# Recognizing a mixed polar and nonpolar surface on peptidyl-tRNA hydrolase

A surface that mixes aromatic and aliphatic side chains with charged ones poses a double problem. A binder must cover the nonpolar groups closely, yet leave each polar group either water or a suitable partner. The peptidyl-tRNA hydrolase of Panagrolaimus sp. PS1159 presents such a site, largely helical, to a 67-residue minibinder.

Target sequence: MGGFISLFWPTNTPSIKEPDYNSVENEVIGGDMGASVSTVTRQSGRTHKMVFVANMELGMGKGKLAAQVGHACLGVYRFAMNSSEGKAAINSWTRRGEVKIVVKGNTTQHLSELYKKAKKLQLYAYLQLYAYLVQDAGYTQIPAGSRTVLGVFGPVEDVDQVTGDLKLL

Starting binder: PNPEEFEVYSEVARIILRAAENGREIRVKDPKNADEPGAEVKVVKDPETALEVATEFLEEAIRRYRQ

A model of the two together, with the target as the first chain:
Amino acid sequence: MGGFISLFWPTNTPSIKEPDYNSVENEVIGGDMGASVSTVTRQSGRTHKMVFVANMELGMGKGKLAAQVGHACLGVYRFAMNSSEGKAAINSWTRRGEVKIVVKGNTTQHLSELYKKAKKLQLYAYLQLYAYLVQDAGYTQIPAGSRTVLGVFGPVEDVDQVTGDLKLL
Amino acid sequence: PNPEEFEVYSEVARIILRAAENGREIRVKDPKNADEPGAEVKVVKDPETALEVATEFLEEAIRRYRQ
């Protein structure tokens, strides 16, 4: 068995792009970066997405909402980058188009409940979820402390457990 | 009552059953003390265990809701 090309190009699913340095920051079980043997990396075939739940109760104008989605994106991104597993997920997502979806949430309470649900599903059932809830500082036309956008990132199937029933904005 | 925790426990039960339908192994914390340090991890490898553990989550959800 040829070990140097086939092991360096690890995929069970055909991939058109297979950057050989795409996992530099990944934490790898079994030490694939330091491995003495060229083994198939356990690259996730899982597709990732970032979903933003917009609080429709607040009546945000287009510009305000766009900025709040930006805050949620950076918040979730930075949170995920704090761990090796999160960095690997971000790298995979980045290589696959950085899919972002905006959906409708009903109220501040609804966003808070979804945030807590994401945390508990990660805690109780080990779903790979990263969540960030944007809170407005109160310098706009909305009440201080309002929850404007919830960002949720992870594998599509895990994110869908939190946001899959919500309608597109 | 804690309707928020009831919803999460019910969702975990649904995830366990879906994993079993797809032939996937899943790990979950013991529902009786999942919110405590050192909670026991249950490994769900087959449909019979999936039904048992999912039922435990639902029973615990109901018990906690009634308090």

All complexes described here are computed models, and all outcomes are predictions drawn from them, not measurements.

In the starting design, binder helix 1 lays Val8, Tyr9, Glu11 and Ile15 across target Lys117, Lys120, Tyr124, Leu127 and Gln161. Binder strand 1 runs beside the target segment from Leu123 to Tyr126. Salt bridges join binder Glu4 to target Lys116 and binder Arg24 to target Glu157. Each mutant is made from the best design so far, the incumbent, and is compared with it.

## Strand 1 and the length of helix 1

The mutant K29H loses predicted affinity. Binder Lys29, on strand 1, rests against target Leu123 and Tyr126 while its backbone hydrogen-bonds to that of Tyr124. With histidine, the binder cannot be placed reliably. A flexible lysine chain may follow this surface better than a short, rigid ring, and Lys29 stays.

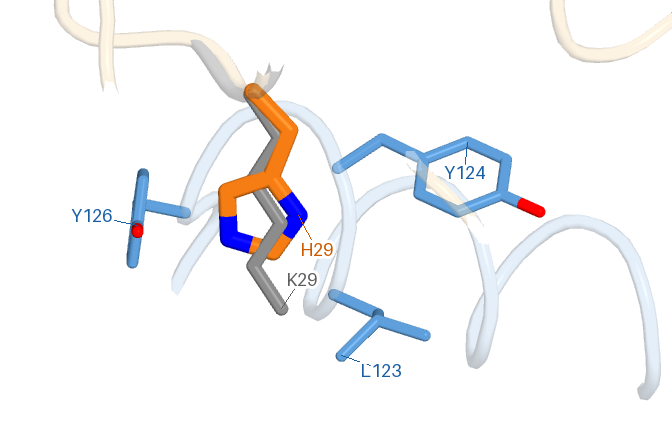
K29H laid onto the incumbent's pose, with the old side chain gray, the new one orange, and target Leu123, Tyr124 and Tyr126 blue. Only one of the repeated predictions is pictured each time, with dashes for its possible hydrogen bonds; the text counts only contacts that most of the models share.

Upon E5K, the complex is predicted to form about as readily as before. Binder Glu5, in helix 1, only grazes target Lys120 and Tyr124. The lysine hydrogen-bonds to Tyr124, as does binder Asp35, but the salt bridge from binder Glu4 to target Lys116 disappears. These changes may cancel, and the replacement is not kept.

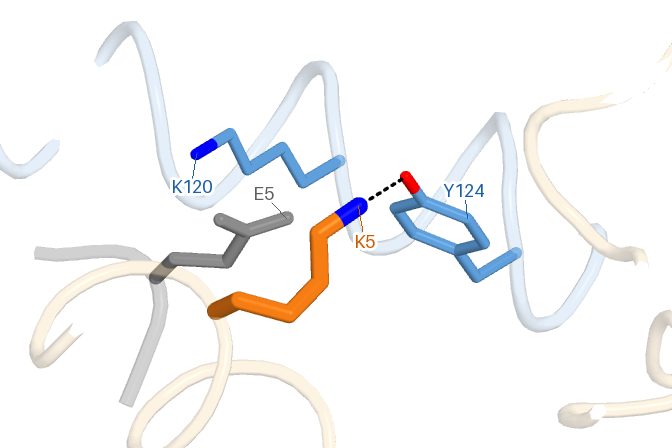
E5K beside target Lys120 and Tyr124.

With R18K, the binder's modeled hold on the target is essentially unchanged. Neither arginine nor lysine makes a lasting target contact from this helix 1 position, so exchanging one cation for another appears to matter little. The incumbent stands.

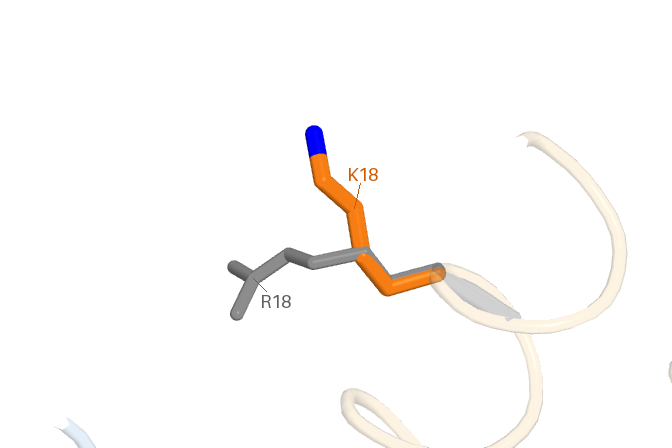
R18K, with the old binder laid onto the new pose and no target residue near enough to draw.

E11F brings a loss of predicted affinity. Binder Glu11, in helix 1, lies against target Lys117, whereas the phenylalanine mutant finds no dependable binding arrangement. A bulky ring without hydrogen-bonding groups is probably a poor substitute for a polar chain beside that lysine, and it is discarded.

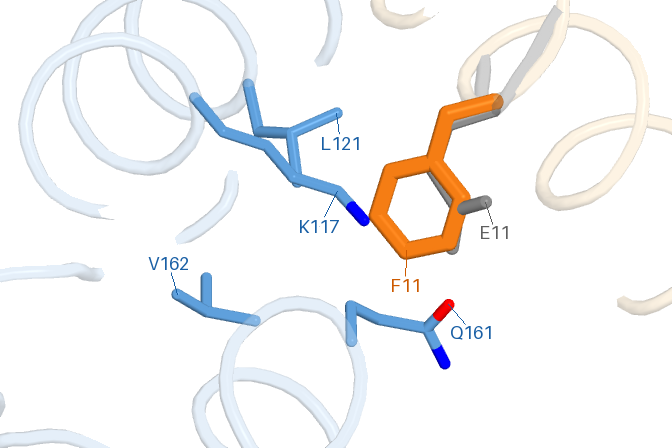
E11F laid onto the incumbent's pose, among target Lys117, Leu121, Gln161 and Val162.

After R18T, the modeled complex forms about as readily as the incumbent's. Threonine, like the arginine it replaces, has no persistent partner on the target. The salt bridge between binder Glu4 and target Lys116 lapses without evident cost, which suggests that it contributes little. Arg18 is retained.

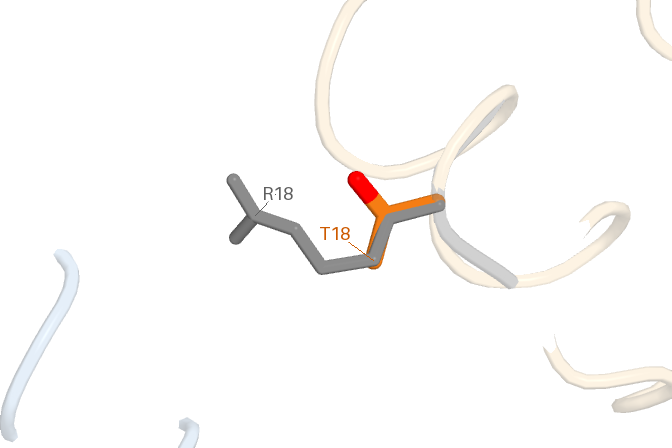
R18T, with the old binder laid onto the new pose and no target residue in drawing range.

## Small side chains in and around the contact surface

With V28M, the predicted hold loosens. Binder Val28 sits on strand 1 against target Ala125, next to the backbone hydrogen bond between the chains. Methionine leaves the binder without a trustworthy position, perhaps because its longer chain props the two backbones apart. It is not adopted.

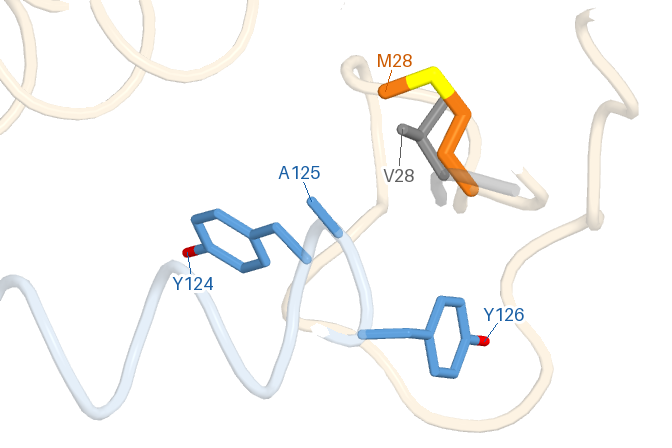
V28M laid onto the incumbent's pose, beside target Tyr124, Ala125 and Tyr126.

V8Y lowers predicted affinity. In helix 1, binder Val8 nestles against target Lys120 and Tyr124. No convincing complex emerges with tyrosine, whose ring plausibly needs more room than the helix can give while staying in place. Valine remains.

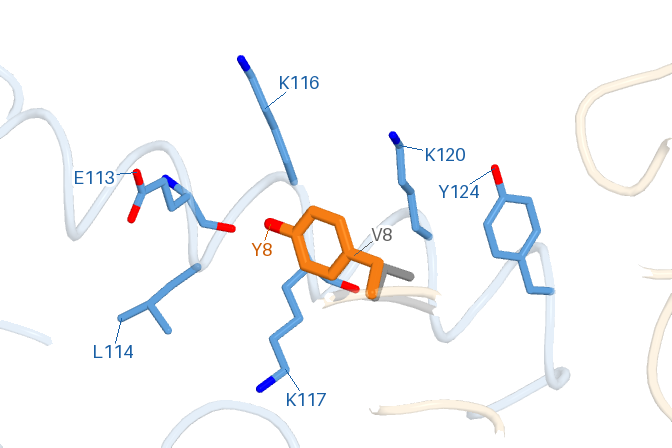
V8Y laid onto the incumbent's pose, with target residues including Lys117, Lys120 and Tyr124.

Upon V28I, the complex is expected to form less readily. Isoleucine preserves the branching of binder Val28 and adds only a methylene group, yet the fit against target Ala125 gives way to an uncertain placement. Together with the methionine result, this suggests a strict size limit. The incumbent is unchanged.

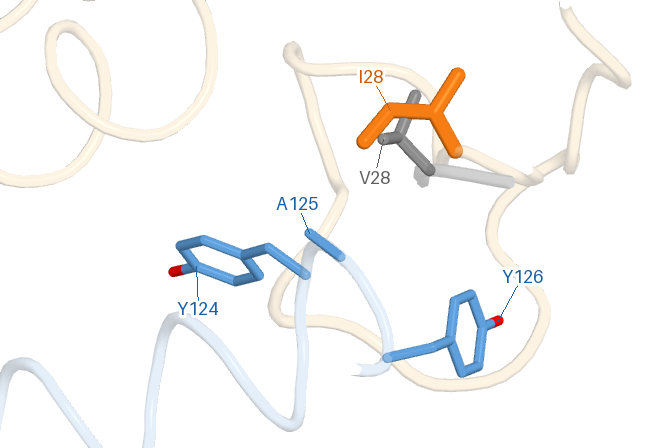
V28I laid onto the incumbent's pose, beside target Tyr124, Ala125 and Tyr126.

With V41L, the computed grip slackens. Binder Val41, on strand 2, only brushes target Tyr126, and the leucine mutant has no well-defined docking. So light a contact hardly explains the loss, although leucine might disturb the binder's own strand packing. The replacement is dropped.

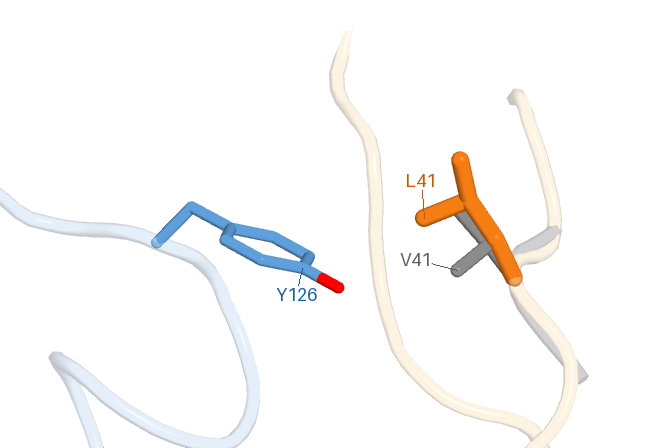
V41L laid onto the incumbent's pose, near target Tyr126.

The mutant A34R shows a fall in predicted affinity. Binder Ala34, in a loop, sets its methyl group against target Tyr124. With arginine the binding geometry becomes unreliable, possibly because a long, charged chain cannot be housed so near the ring. Alanine stays.

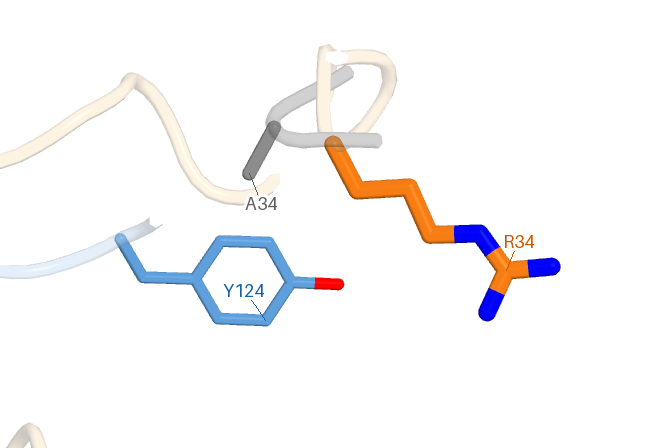
A34R laid onto the incumbent's pose, beside target Tyr124.

Upon A34Q, the modeled complex forms less readily. The contact of binder Ala34 with target Tyr124 again yields to a doubtful arrangement. Since glutamine is neutral, bulk is a likelier shared cause than charge, and this mutant is also set aside.

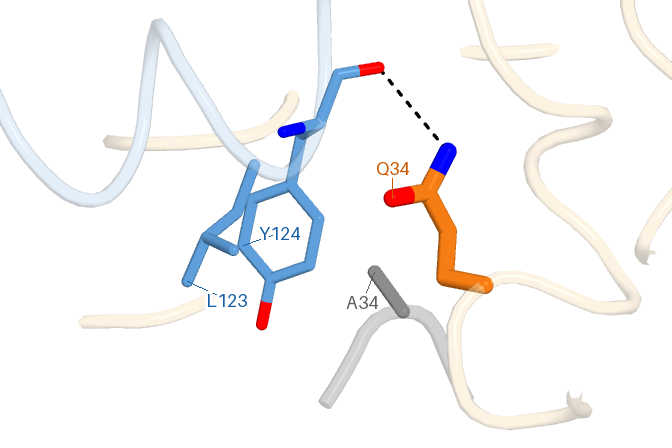
A34Q beside target Leu123 and Tyr124.

With V8A, the binder's predicted hold weakens. Alanine lacks the branches that binder Val8 presses against target Lys120 and Tyr124, and the mutant settles into no clear orientation. As tyrosine also loses here, the position seems to need a side chain of intermediate size. Val8 is kept.

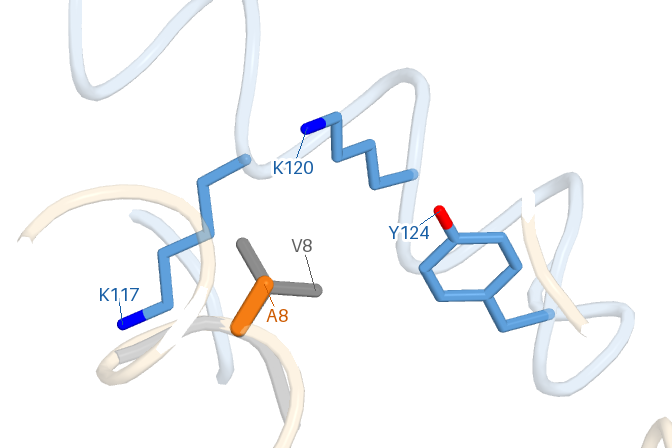
V8A laid onto the incumbent's pose, with target Lys117, Lys120 and Tyr124.

V28A leaves predicted affinity near parity. Where binder Val28 fits against target Ala125, alanine merely skims Tyr124, Ala125 and Tyr126. The binder shifts, and its Asp35 gains a hydrogen bond to target Tyr124, which may compensate. The position appears to tolerate shrinking better than growth, but the starting design remains the incumbent.

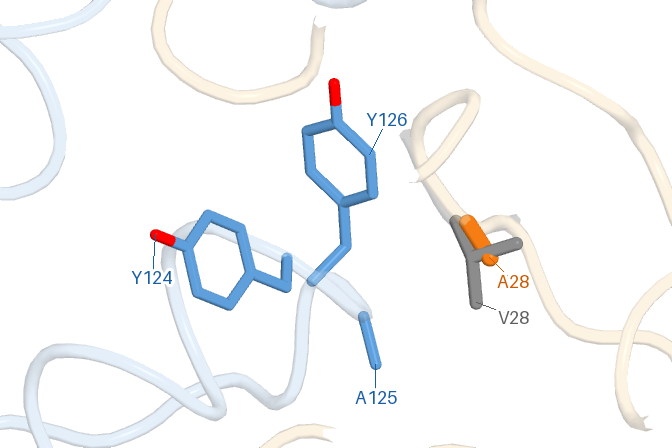
V28A, with the old binder laid onto the new pose, beside target Tyr124, Ala125 and Tyr126.

## The flanks of helices 1 and 2

Upon R18S, the complex is predicted to assemble about as readily. The binder moves on the target, but serine makes no more of a lasting contact than binder Arg18 does. Lysine, threonine and serine all being neutral in effect, neither length nor charge seems important here. The incumbent stands.

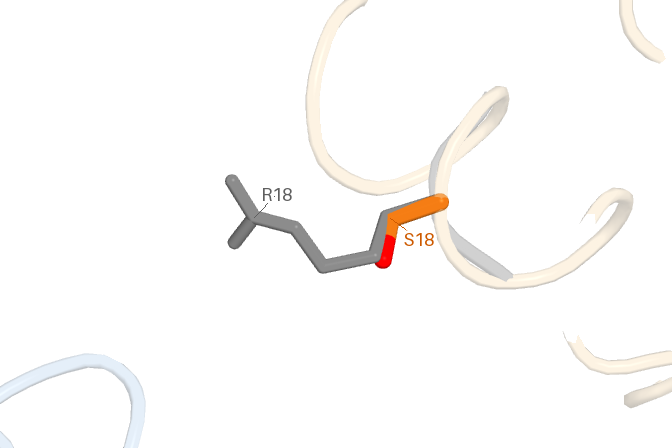
R18S, with the old binder laid onto the new pose and no target residue close enough to show.

With F57W, the predicted hold tightens greatly. Binder Phe57, in helix 2, has no stable contact with the target, but the larger indole of tryptophan reaches target Tyr124. Binder Val12 now also meets that tyrosine and binder Asp35 hydrogen-bonds to it, while the salt bridge from binder Glu4 to target Lys116 is lost.

The Asp35 bond also appears in E5K and V28A without net benefit, so fuller nonpolar enclosure of the tyrosine is the likelier source of the gain. This mutant becomes the incumbent.

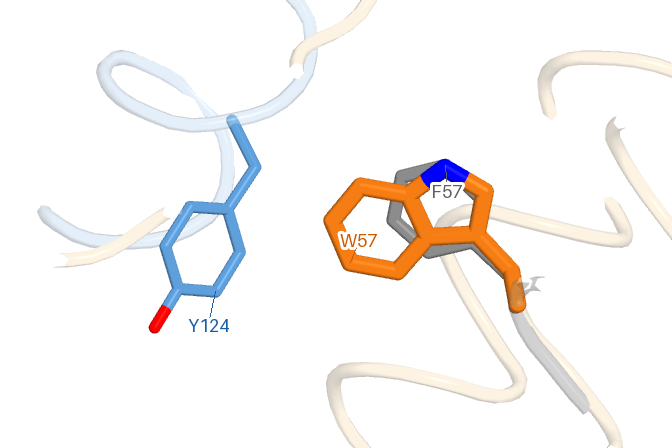
F57W, with the old binder laid onto the new pose, beside target Tyr124.

Adding R14L gives a gain in predicted affinity. Neither arginine nor leucine touches the target consistently from this helix 1 position, and binder Val8 loses its contact with target Lys120, so the contacts do not account for the result. Leucine suits a helix, and removing a positive charge might ease the approach to the target's lysines, but this is conjecture. The incumbent is now F57W/R14L.

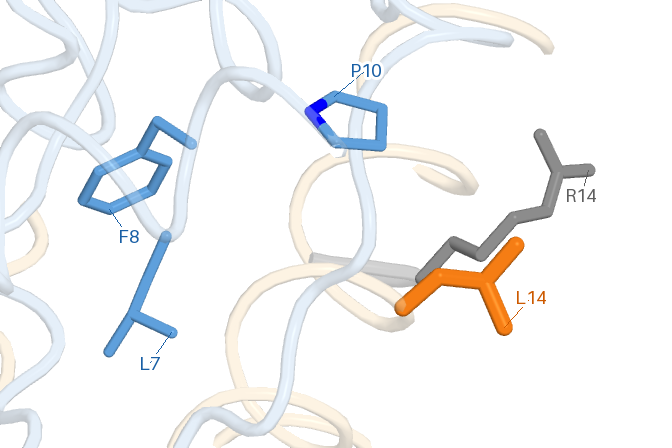
R14L with target Leu7, Phe8 and Pro10.

## Opposite target Tyr126 and Lys117

Upon R27G, the modeled complex forms far less readily. Binder Arg27, on strand 1, lies along target Tyr126, while glycine scarcely reaches Tyr124, Ala125 or Tyr126. Helix 1 is affected too, as binder Glu4 parts from target Glu113 and binder Val8 from target Lys117. Glycine probably both removes a packing surface and makes the strand more flexible. It is rejected.

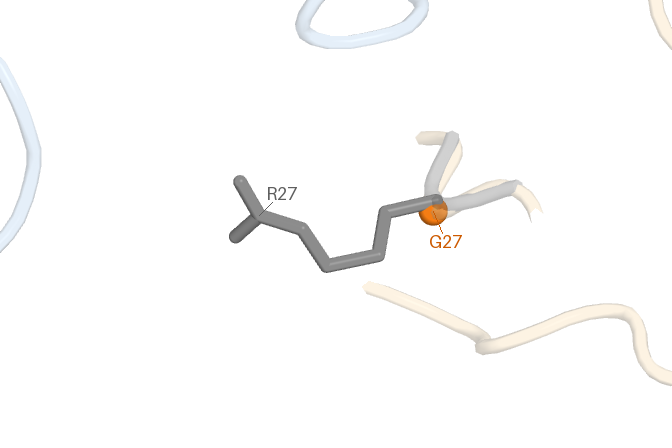
R27G, with the old binder laid onto the new pose and no target residue near enough to draw.

With E11Q, the computed hold tightens. In the incumbent, binder Glu11 forms a salt bridge with target Lys117. Glutamine keeps a hydrogen bond to that lysine and also bonds to the side chain and backbone of target Gln161. An amide can donate as well as accept hydrogen bonds, which a carboxylate cannot, and this versatility plausibly outweighs the lost ion pair. The replacement is carried forward.

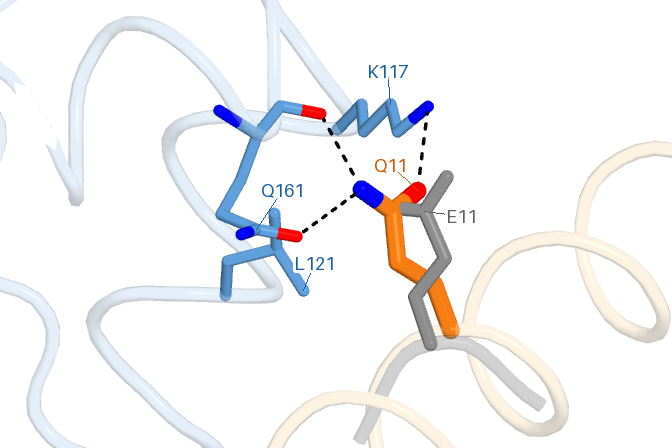
E11Q among target Lys117, Leu121 and Gln161.

R27H yields about the same predicted affinity. Histidine leans on target Tyr126 just as binder Arg27 does. Set beside the glycine result, this suggests that the position needs a side chain to cover the ring, though not necessarily a guanidinium group. The incumbent keeps its arginine.

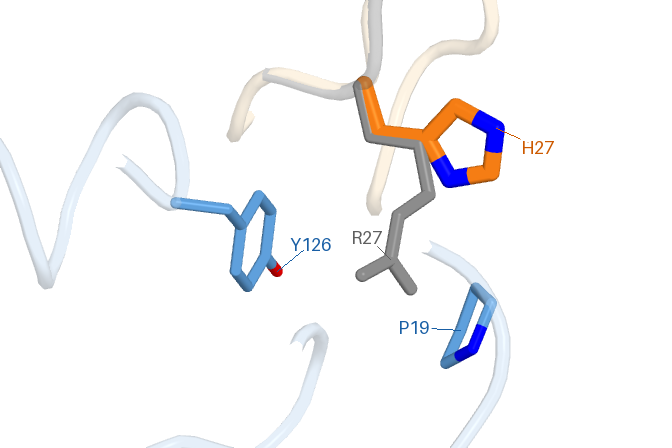
R27H, with the old binder laid onto the new pose, near target Pro19 and Tyr126.

## The interface as a whole

The best design is F57W/R14L/E11Q. It is predicted to bind far better than the starting design, and its interface is modeled with confidence.

Final binder: PNPEEFEVYSQVALIILRAAENGREIRVKDPKNADEPGAEVKVVKDPETALEVATEWLEEAIRRYRQ

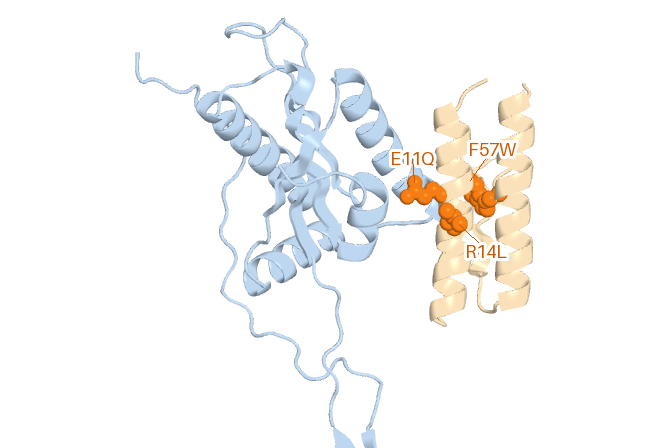
The whole final complex, with the target pale blue, the binder pale orange and the side chains that differ from the start as orange spheres.

The predictions favor, above all, a binder that surrounds target Tyr124. Binder Val8, Tyr9, Val12, Ala34 and Trp57 supply the packing, Asp35 adds a hydrogen bond, and Lys29 pairs with the tyrosine's backbone. Size is best matched to each position, with a large aromatic side chain at 57, valine at 8, alanine at 34, and nothing larger than valine at 28, opposite target Ala125. Target Tyr126 is best covered by binder Lys29, Val41 and either arginine or histidine at 27.

On the polar side, the models prefer an amide at binder position 11, linking target Lys117 and Gln161. Binder Ile15 rests on target Leu127 and Gln161, and binder Glu7 and Arg24 form salt bridges with target Lys117 and Glu157 respectively, although no mutant tests these positions. Leucine is preferred to arginine at binder position 14 for unclear reasons, while position 18 tolerates every replacement tried. The predictions argue against added bulk at binder positions 8, 28, 34 and 41, against phenylalanine at 11 or histidine at 29, and against trimming away the packing surface at 8 or 27.